# Fitting a nanobody to the acetylase RimI

How does a binder grip a surface where acids, bases and greasy patches lie side by side? A charge that suits one neighbor may repel the next, and any polar group that gets buried must be compensated for the water it loses. That was the problem posed by this site on the ribosomal protein S18 acetylase RimI from Ruminococcus.

The target sequence: MDITITPVTAENAEIAGRIIYDAWGETYRGLMPDDVLDGRSLERCVGRARENCGNYRLAFADGEAAGTVAVLPQAREFCTHADSGEIVALYVLKRFQRQGVGKALVKAAADALGRDKITLFVLKGNDNAAWFYKAMGFEFTGKELCENGMTDLEMIYFKRKK

The starting nanobody: EVQLVESGGGLVQAGGSLRLSCAASGRTSSIGAMGWFRQAPGKERTFVARINWRDGNTYYADSVKGRFTISRDNAKNTVYLQMNSLKPEDTAIYYCAAFDSSDRHEPNLYWGQGTQVTVSS

The predicted pose of the binder on its target:
């Protein structure tokens, strides 16, 4: 399987936005309140990817769009490590999972951020994502954010030099 | 949604100072932080400074610590970047950014149009 990573641009942002929209439905049904899930829109997902396309990367597997990652070049104000970048979304379509796409996207995000530390949040109950990020070298910080019936667990990665 | 307007860029000799301003308007109640990024010719846009809207804590890139100061005026929804001891490598387009953190799972980052800072040697 050939995995390629490409930047998101205004021209292909719809692809990234659609993956995020579809993957939310696949990933969070049963973990988030239904009204939260049903309140999302494809238009908003595409719009955000287009507005901030430089912070997105697309993964293609054998020429087919397989996943996406979105980052913030500076972690948000509530993150434990203010001197970090943040992964805010990483999704692999179900048919492409467990084939190295997620690992390639984490590497692409780290390269795009160029930071020594990377923060992310995993929704409590999403054990597969938590185990995936632990396998990638992320560790829980112990910080939890609770709002609207959802609990997010903070994780941090410390990039080793070389 | 949120609009950001930068001002204060220009041409200055090395060792000089400039003060950038960025005024936010629109749905500003959702902003958790504001900051500055810069893009030198042929380079990627990089972080410069951030100020948290609620607690006022500041964070700086190592390359500008001690020379640049970010500050805010909450009444005007405005953030400032005081740039002292400017060097030619500070030459870049400076972009104001606002972090919309109100939705933890769909954050947004708003950008201004950019203002050019040129530091001559």
């Amino acid at each position: 399987m050939d995995i390629t990573i490409t930047p998101v641009t205004a021209e292909n942002a719809e692809i990234a936005g659609r993956i995020i929209y579809d993957a939310w439905g696949e990933t969070y049904r049963g973990l988030m309140p239904d009204d939260v899930l049903d309140g999302r829109s494809l238009e908003r997902c595409v719009g955000r990817a287009r507005e901030n396309c430089g912070n997105y990367r697309l993964a293609f597997a054998d020429g087919e769009a397989a996943g996406t990652v979105a980052v913030l070049p500076q972690a948000r104000e509530f993150c434990t490590h203010a001197d970090s970048g943040e992964i805010v979304a990483l999704y692999v379509l179900k048919r492409f999972q467990r084939q190295g796409v997620g690992k390639a996207l984490v590497k692409a995000a780290a390269d795009a951020l160029g930071r020594d530390k990377i923060t992310l949040f995993v929704l409590k109950g999403n054990d597969n994502a938590a185990w995936f990020y632990k396998a990638m070298g992320f560790e829980f910080t112990g910080k939890e954010l609770c709002e609207n019936g959802m609990t997010d667990l903070e994780m941090i990665y410390f990039k080793r030099k070389k | 949604e949120v609009q950001l307007v930068e001002s204060g860029g220009g041409l200055v000799q090395a060792g000089g100072s400039l003060r950038l301003s960025c005024a936010a308007s629109g749905r500003t109640s959702s902003i958790g932080a504001m900051g500055w990024f810069r893009q030198a010719p042929g380079k990627e846009r990089t972080f410069v400074a951030r100020i948290n809207w609620r607690d006022g804590n500041t964070y700086y890139a190592d390359s500008v610590k001690g020379r640049f100061t970010i500050s805010r005026d909450n009444a005007k929804n405005t953030v400032y970047l005081q740039m002292n001891s400017l060097k030619p490598e500070d030459t870049a387009i400076y972009y104001c950014a606002a972090f919309d953190s109100s939705d933890r799972h769909e954050p947004n980052l708003y950008w201004g149009q950019g203002t050019q800072v040129t530091v001559s040697s």

All structures and effects here came from computational predictions, and none was measured. At each step, a script edited the best design so far, the incumbent. Nanobody residues are numbered sequentially, and its binding loops are called CDR1, CDR2 and CDR3.

## 1. Arg50His, Ser101Lys and Leu109Trp

In CDR2, Arg50 touched target Gln74 and the Ala75 backbone. In CDR3, Ser101 met target Glu77 and Phe78, and Leu109 met target Asn52 and Leu72. Against the incumbent, this variant lost heavily on predicted affinity. It could not be placed reliably, so the cause remained open.

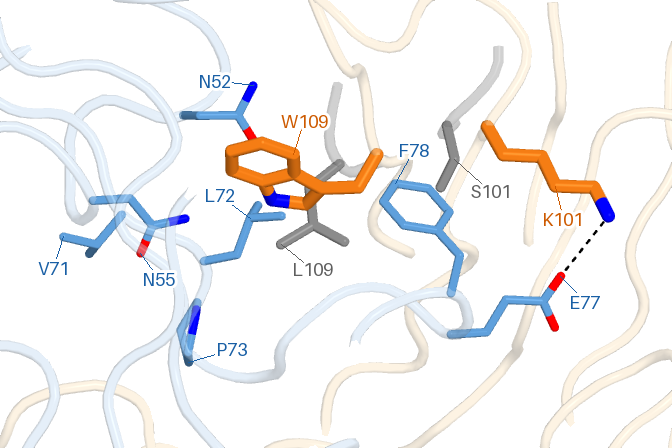
Leu109Trp and Ser101Lys are shown near target Leu72 and Glu77, with old side chains gray, new ones orange and target residues blue. Only one of the repeated predictions is pictured each time, with dashes for its possible hydrogen bonds; the text goes by what most predictions agree on, which may be fewer bonds.

## 2. Pro107Ile

Pro107, in CDR3, rested on target Arg76 and Val88. Bearing isoleucine there, the binder was predicted to bind less strongly. Ile107 reached target Asn55, Tyr56 and Leu72, among others, but left Arg76, while binder His105 came away from target Trp24 and Met32. Proline's rigid ring may have held the loop in a more useful shape.

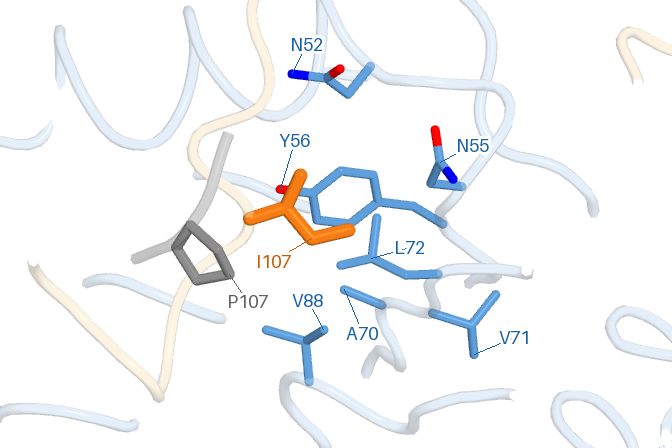
Pro107Ile is shown among target Asn55, Tyr56, Leu72 and Val88.

## 3. Asn52Lys and Glu106Asp

The binder's Asn52, in CDR2, leaned on target Glu77, while Glu106, in CDR3, only grazed target Trp24, Arg40, Cys45 and Arg48. The sequence containing both edits bound more tightly in the prediction and became the incumbent.

Lys52 added a hydrogen bond to the Glu77 backbone, and Asp106 formed salt bridges with target Arg44 and Arg48, although binder Arg50 lost its bond to target Ala75. Better charge pairing probably helped, through either edit or both.

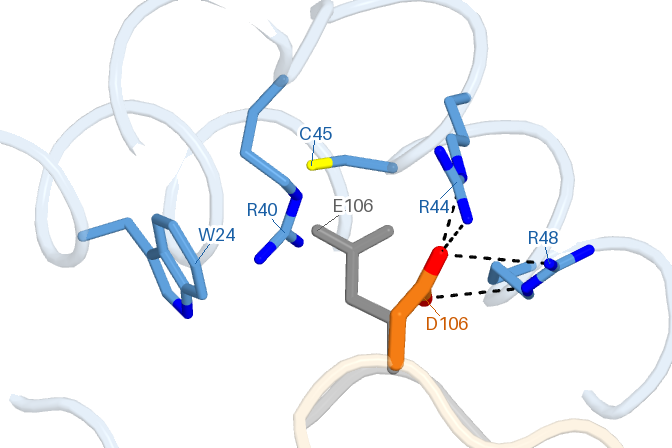
Glu106Asp is shown beside target Trp24, Arg44 and Arg48.

## 4. Ala33Ser, Phe99Val and Asp106Leu

Ala33, in CDR1, touched target Glu77, Phe99, in CDR3, touched target Gln74, and Asp106 held its new salt bridges. This variant won on predicted affinity, and all three edits were carried forward.

Ser33 hydrogen-bonded to Glu77, Val99 met target Arg76, and binder Ser101 switched its hydrogen bond from Glu77 to Arg76. Leu106 lay against target Trp24, Arg44, Cys45 and Arg48, its backbone bonding to Arg48. Arginine has a hydrocarbon stem beneath its charge, so nonpolar packing may have compensated for the lost bridges, though no edit was tested alone.

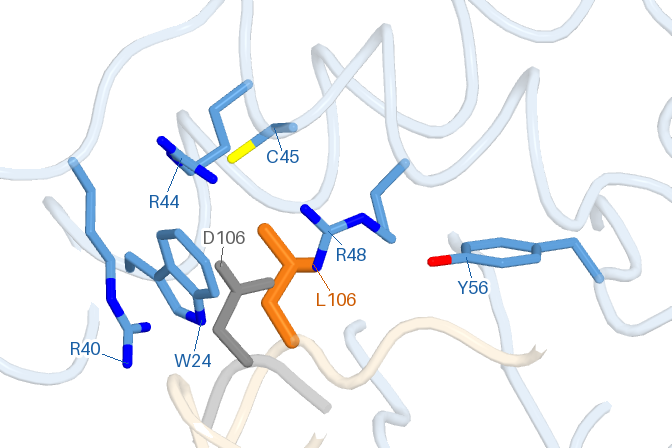
Asp106Leu is shown with target Trp24, Arg44, Cys45 and Arg48.

## 5. Pro107Ile

In the new incumbent, Pro107 still sat on target Arg76 and Val88. With isoleucine substituted, the binder was expected to bind far less strongly, and no dependable complex emerged. The same lone edit had now hurt in two backgrounds, supporting a structural role for proline.

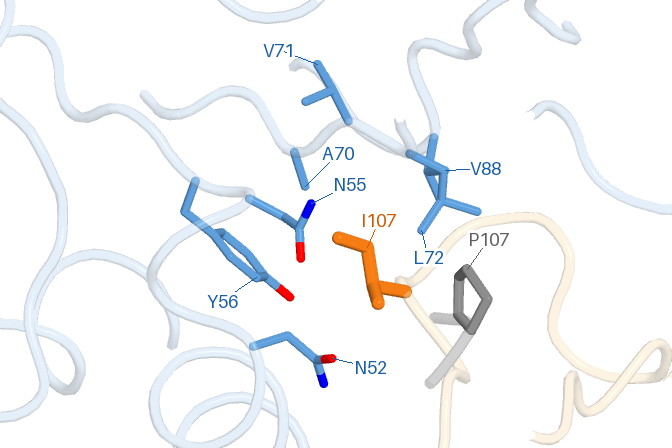
Pro107Ile is shown near target Asn52, Tyr56 and Val88.

## 6. Ser33Arg, Arg104Thr and Leu106Val

Ser33 bonded to target Glu77, Arg104 in CDR3 formed salt bridges with target Glu147 and Asp152, and Leu106 covered the helical patch around target Cys45. The edited sequence bound much more loosely in the model, without a credible placement. Threonine could not supply those bridges, making it one plausible culprit.

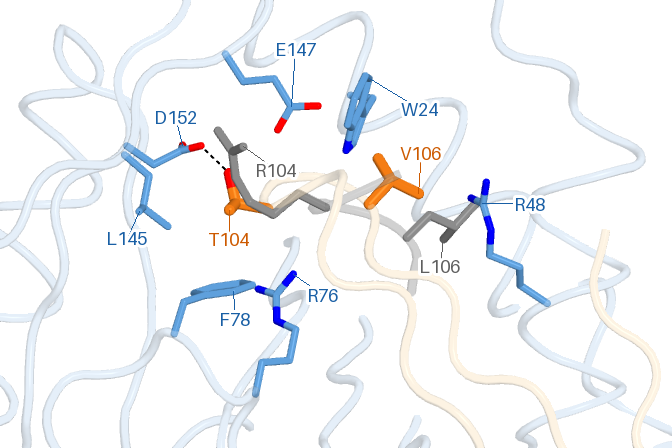
Arg104Thr and Leu106Val are shown with target Trp24, Arg48, Glu147 and Asp152.

## 7. Lys52Asn, Leu106Glu and Leu109Glu

Lys52 touched target Glu77, Leu106 the helical patch, and Leu109 target Leu72 and Pro73. Against the incumbent, the variant lost badly on computed affinity. Its position was uncertain, but putting acids where leucines had packed may have carried a steep cost in shedding water.

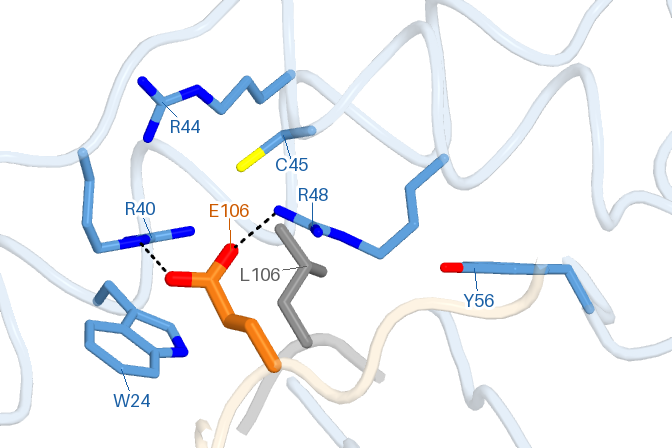
Leu106Glu is shown beside target Trp24, Cys45 and Arg48.

## 8. Lys52Asp and Leu106Glu

Again Lys52 started against target Glu77, and Leu106 against the helical patch. Bearing both acids, the binder was predicted to bind far less strongly.

Glu106 gained a salt bridge with target Arg48 but lacked leucine's packing against Arg44 and Cys45. Asp52 remained beside Glu77, where like charges probably repelled. Either effect could have outweighed the new bridge.

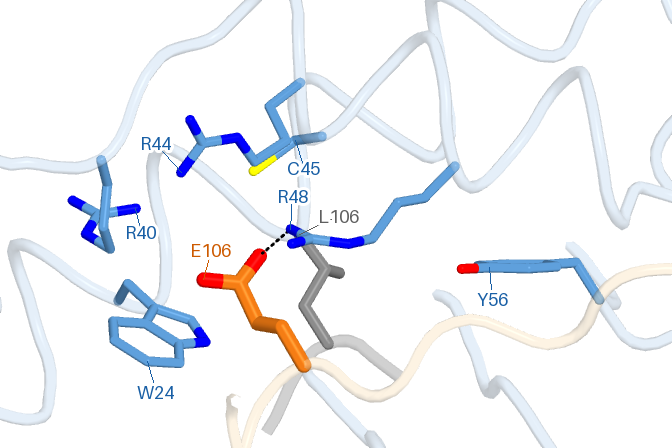
Leu106Glu is shown with target Arg44, Cys45 and Arg48.

## 9. Gly32Tyr, Lys52His and Leu109Met

Gly32, in CDR1, just brushed target Glu77, Lys52 pressed against it, and Leu109 lay on target Leu72 and Pro73. The sequence containing these edits was modelled as binding much more loosely. With no trustworthy arrangement, there were no contacts to explain why.

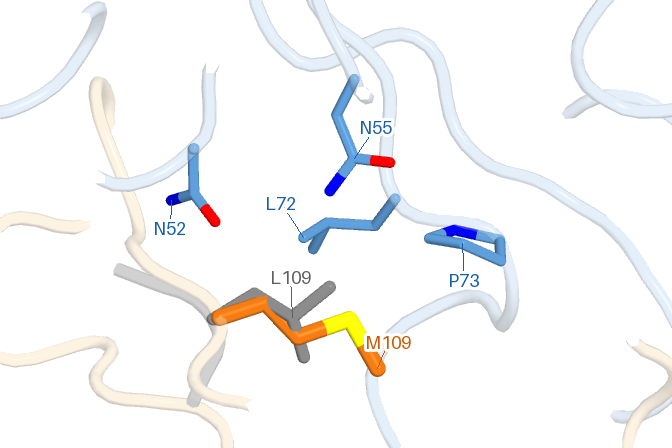
Leu109Met is shown near target Asn52, Leu72 and Pro73.

## 10. Leu106Asp and Asn108His

Leu106 occupied the helical patch, while Asn108, also in CDR3, touched target Arg48 and hydrogen-bonded to target Glu51 and Asn52. The variant lost by a wide margin on predicted affinity and had no reliable placement. Aspartate had been acceptable in step 3, which cast suspicion on His108, although the background had since changed.

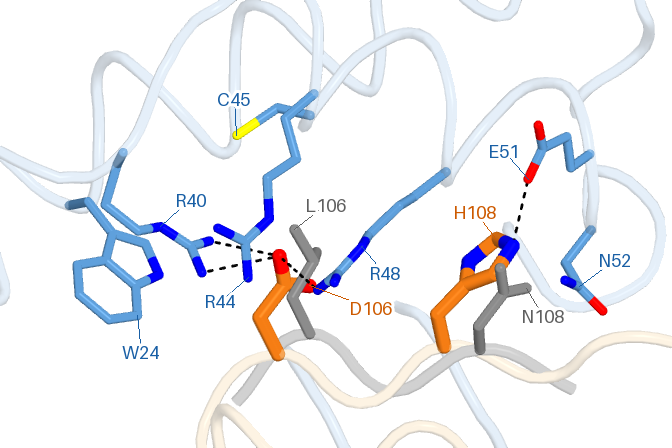
Leu106Asp and Asn108His are shown with target Arg44, Arg48, Glu51 and Asn52.

## 11. Tyr59Arg, Asp103Gly and Asn108Asp

Tyr59, in CDR2, covered target Ala82 and Asp83. In CDR3, Asp103 paired with target Arg40, and Asn108 bonded to target Glu51 and Asn52. With these substitutions, the binder was expected to bind far less strongly. The geometry was unresolved, but removing a salt bridge and setting an acid near Glu51 were both possible costs.

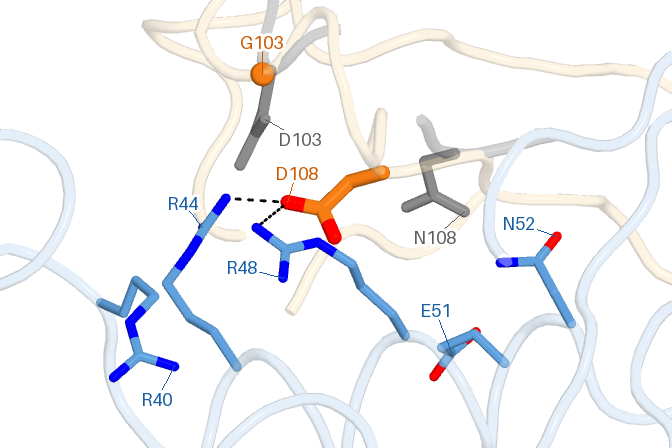
Asn108Asp and Asp103Gly are shown near target Arg40, Glu51 and Asn52.

## 12. Tyr59Arg and Val99Ile

Tyr59 lay over target Ala82 and Asp83, and Val99 against target Arg76. The edited sequence bound far more loosely in the prediction, and no convincing complex formed. Arginine might have looked attractive near Asp83, but losing the aromatic ring, or adding bulk at binder position 99, may have mattered more.

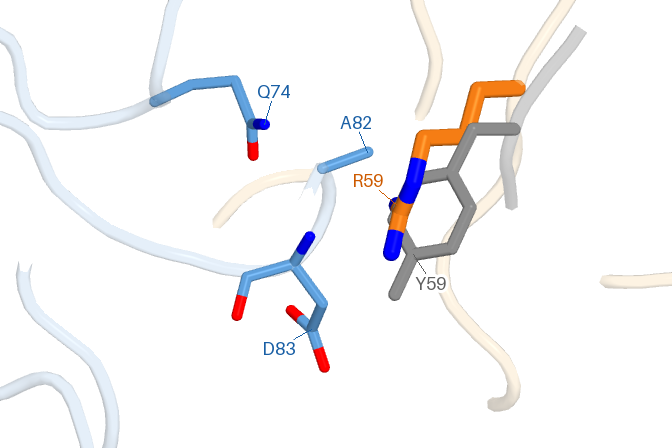
Tyr59Arg is shown beside target Gln74, Ala82 and Asp83.

## 13. Tyr59Ile, Val99Tyr and Asn108Gln

On the target, Tyr59 met Ala82 and Asp83, Val99 met Arg76, and Asn108 met Arg48, Glu51 and Asn52. Against the incumbent, this variant lost heavily on modelled affinity.

Ile59 kept only Ala82, Tyr99 touched target Leu72 instead of Arg76, and Gln108 hydrogen-bonded to Arg48 and Glu51 but not Asn52. Binder Ser101 also let go of Arg76, so a weaker hold on that arginine may have contributed.

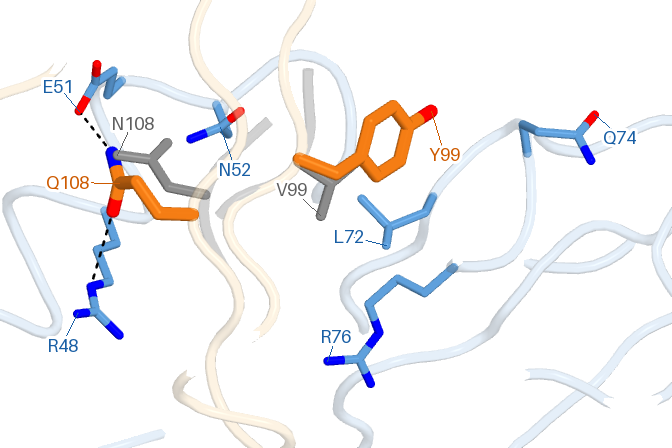
Asn108Gln and Val99Tyr are shown with target Arg48, Glu51, Leu72 and Arg76.

## 14. Val99Asp

Val99 rested against the positively charged target Arg76. Bearing aspartate instead, the binder was predicted to bind far less strongly, and it could not be positioned with confidence. This lone edit suggested that the position preferred nonpolar packing, perhaps because the nearby arginine could not repay the cost of burying an acid.

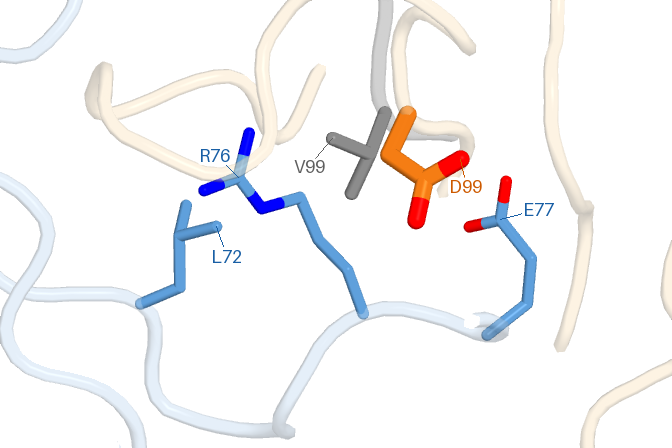
Val99Asp, laid onto the earlier design's pose, is shown with target Leu72, Arg76 and Glu77.

## 15. Ser101Glu and Leu109Thr

Ser101 hydrogen-bonded to target Arg76, and Leu109 sat against target Leu72 and Pro73. The sequence containing both edits was computed to bind much more loosely, with no dependable placement. Crowding at the serine's position or loss of leucine's packing could have been responsible, as in step 1.

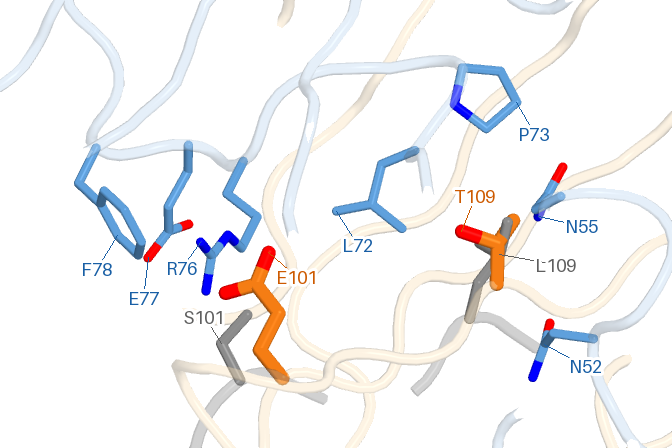
Leu109Thr and Ser101Glu are shown near target Leu72, Pro73 and Arg76.

## 16. His105Lys

His105, in CDR3, touched target Met32 and Met150 and hydrogen-bonded to target Asp152. The lysine variant won on predicted affinity and became the incumbent. Lys105 left the methionines, lay against target Trp24 and formed a salt bridge with Asp152. Its hydrocarbon chain probably suited the ring while its charged tip satisfied the acid.

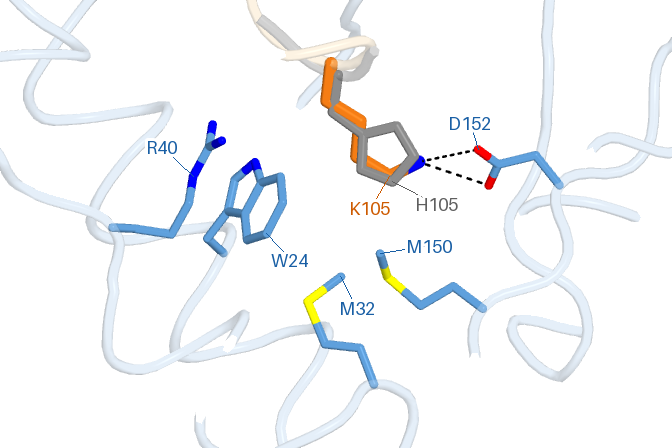
His105Lys is shown among target Trp24, Met32, Met150 and Asp152.

## What this target wants from a binder

The best design came from step 16. It carried Ala33Ser, Asn52Lys, Phe99Val, His105Lys and Glu106Leu, and was predicted to bind far better than the start, with a confidently modelled interface.

Its sequence: EVQLVESGGGLVQAGGSLRLSCAASGRTSSIGSMGWFRQAPGKERTFVARIKWRDGNTYYADSVKGRFTISRDNAKNTVYLQMNSLKPEDTAIYYCAAVDSSDRKLPNLYWGQGTQVTVSS

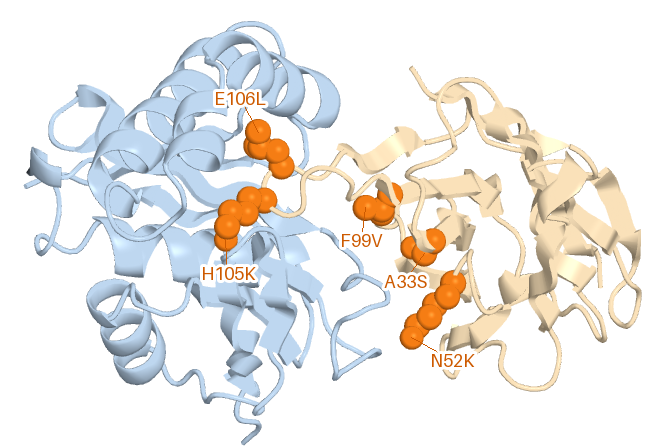
The whole final complex is shown with the target pale blue, the binder pale orange and side chains differing from the start as orange spheres.

The predictions favored an interface carried mainly by CDR3. Its Arg104 and Lys105 offered positive charge to the target's Glu147 and Asp152 patch, while Asp103 faced target Arg40 and Arg44. They favored nonpolar side chains alongside: compact Val99 on target Arg76, Leu106 on the helical patch, rigid Pro107 on target Val88, and Leu109 on target Leu72 and Pro73. The binder's small, neutral Ser101 and Asn108 supplied hydrogen bonds.

Outside that loop, Lys52 met target Glu77, Tyr59 covered target Ala82 and Asp83, and framework Phe37 and Phe47 touched target Pro73 and Gln74.

The predictions argued most directly against isoleucine at binder position 107 and aspartate at 99. Evidence against an acid at 52, or against replacing Tyr59, Asn108 or Leu109, came only from combined edits. Overall, they favored charges that also fitted the local packing, and an opposite charge nearby was not enough.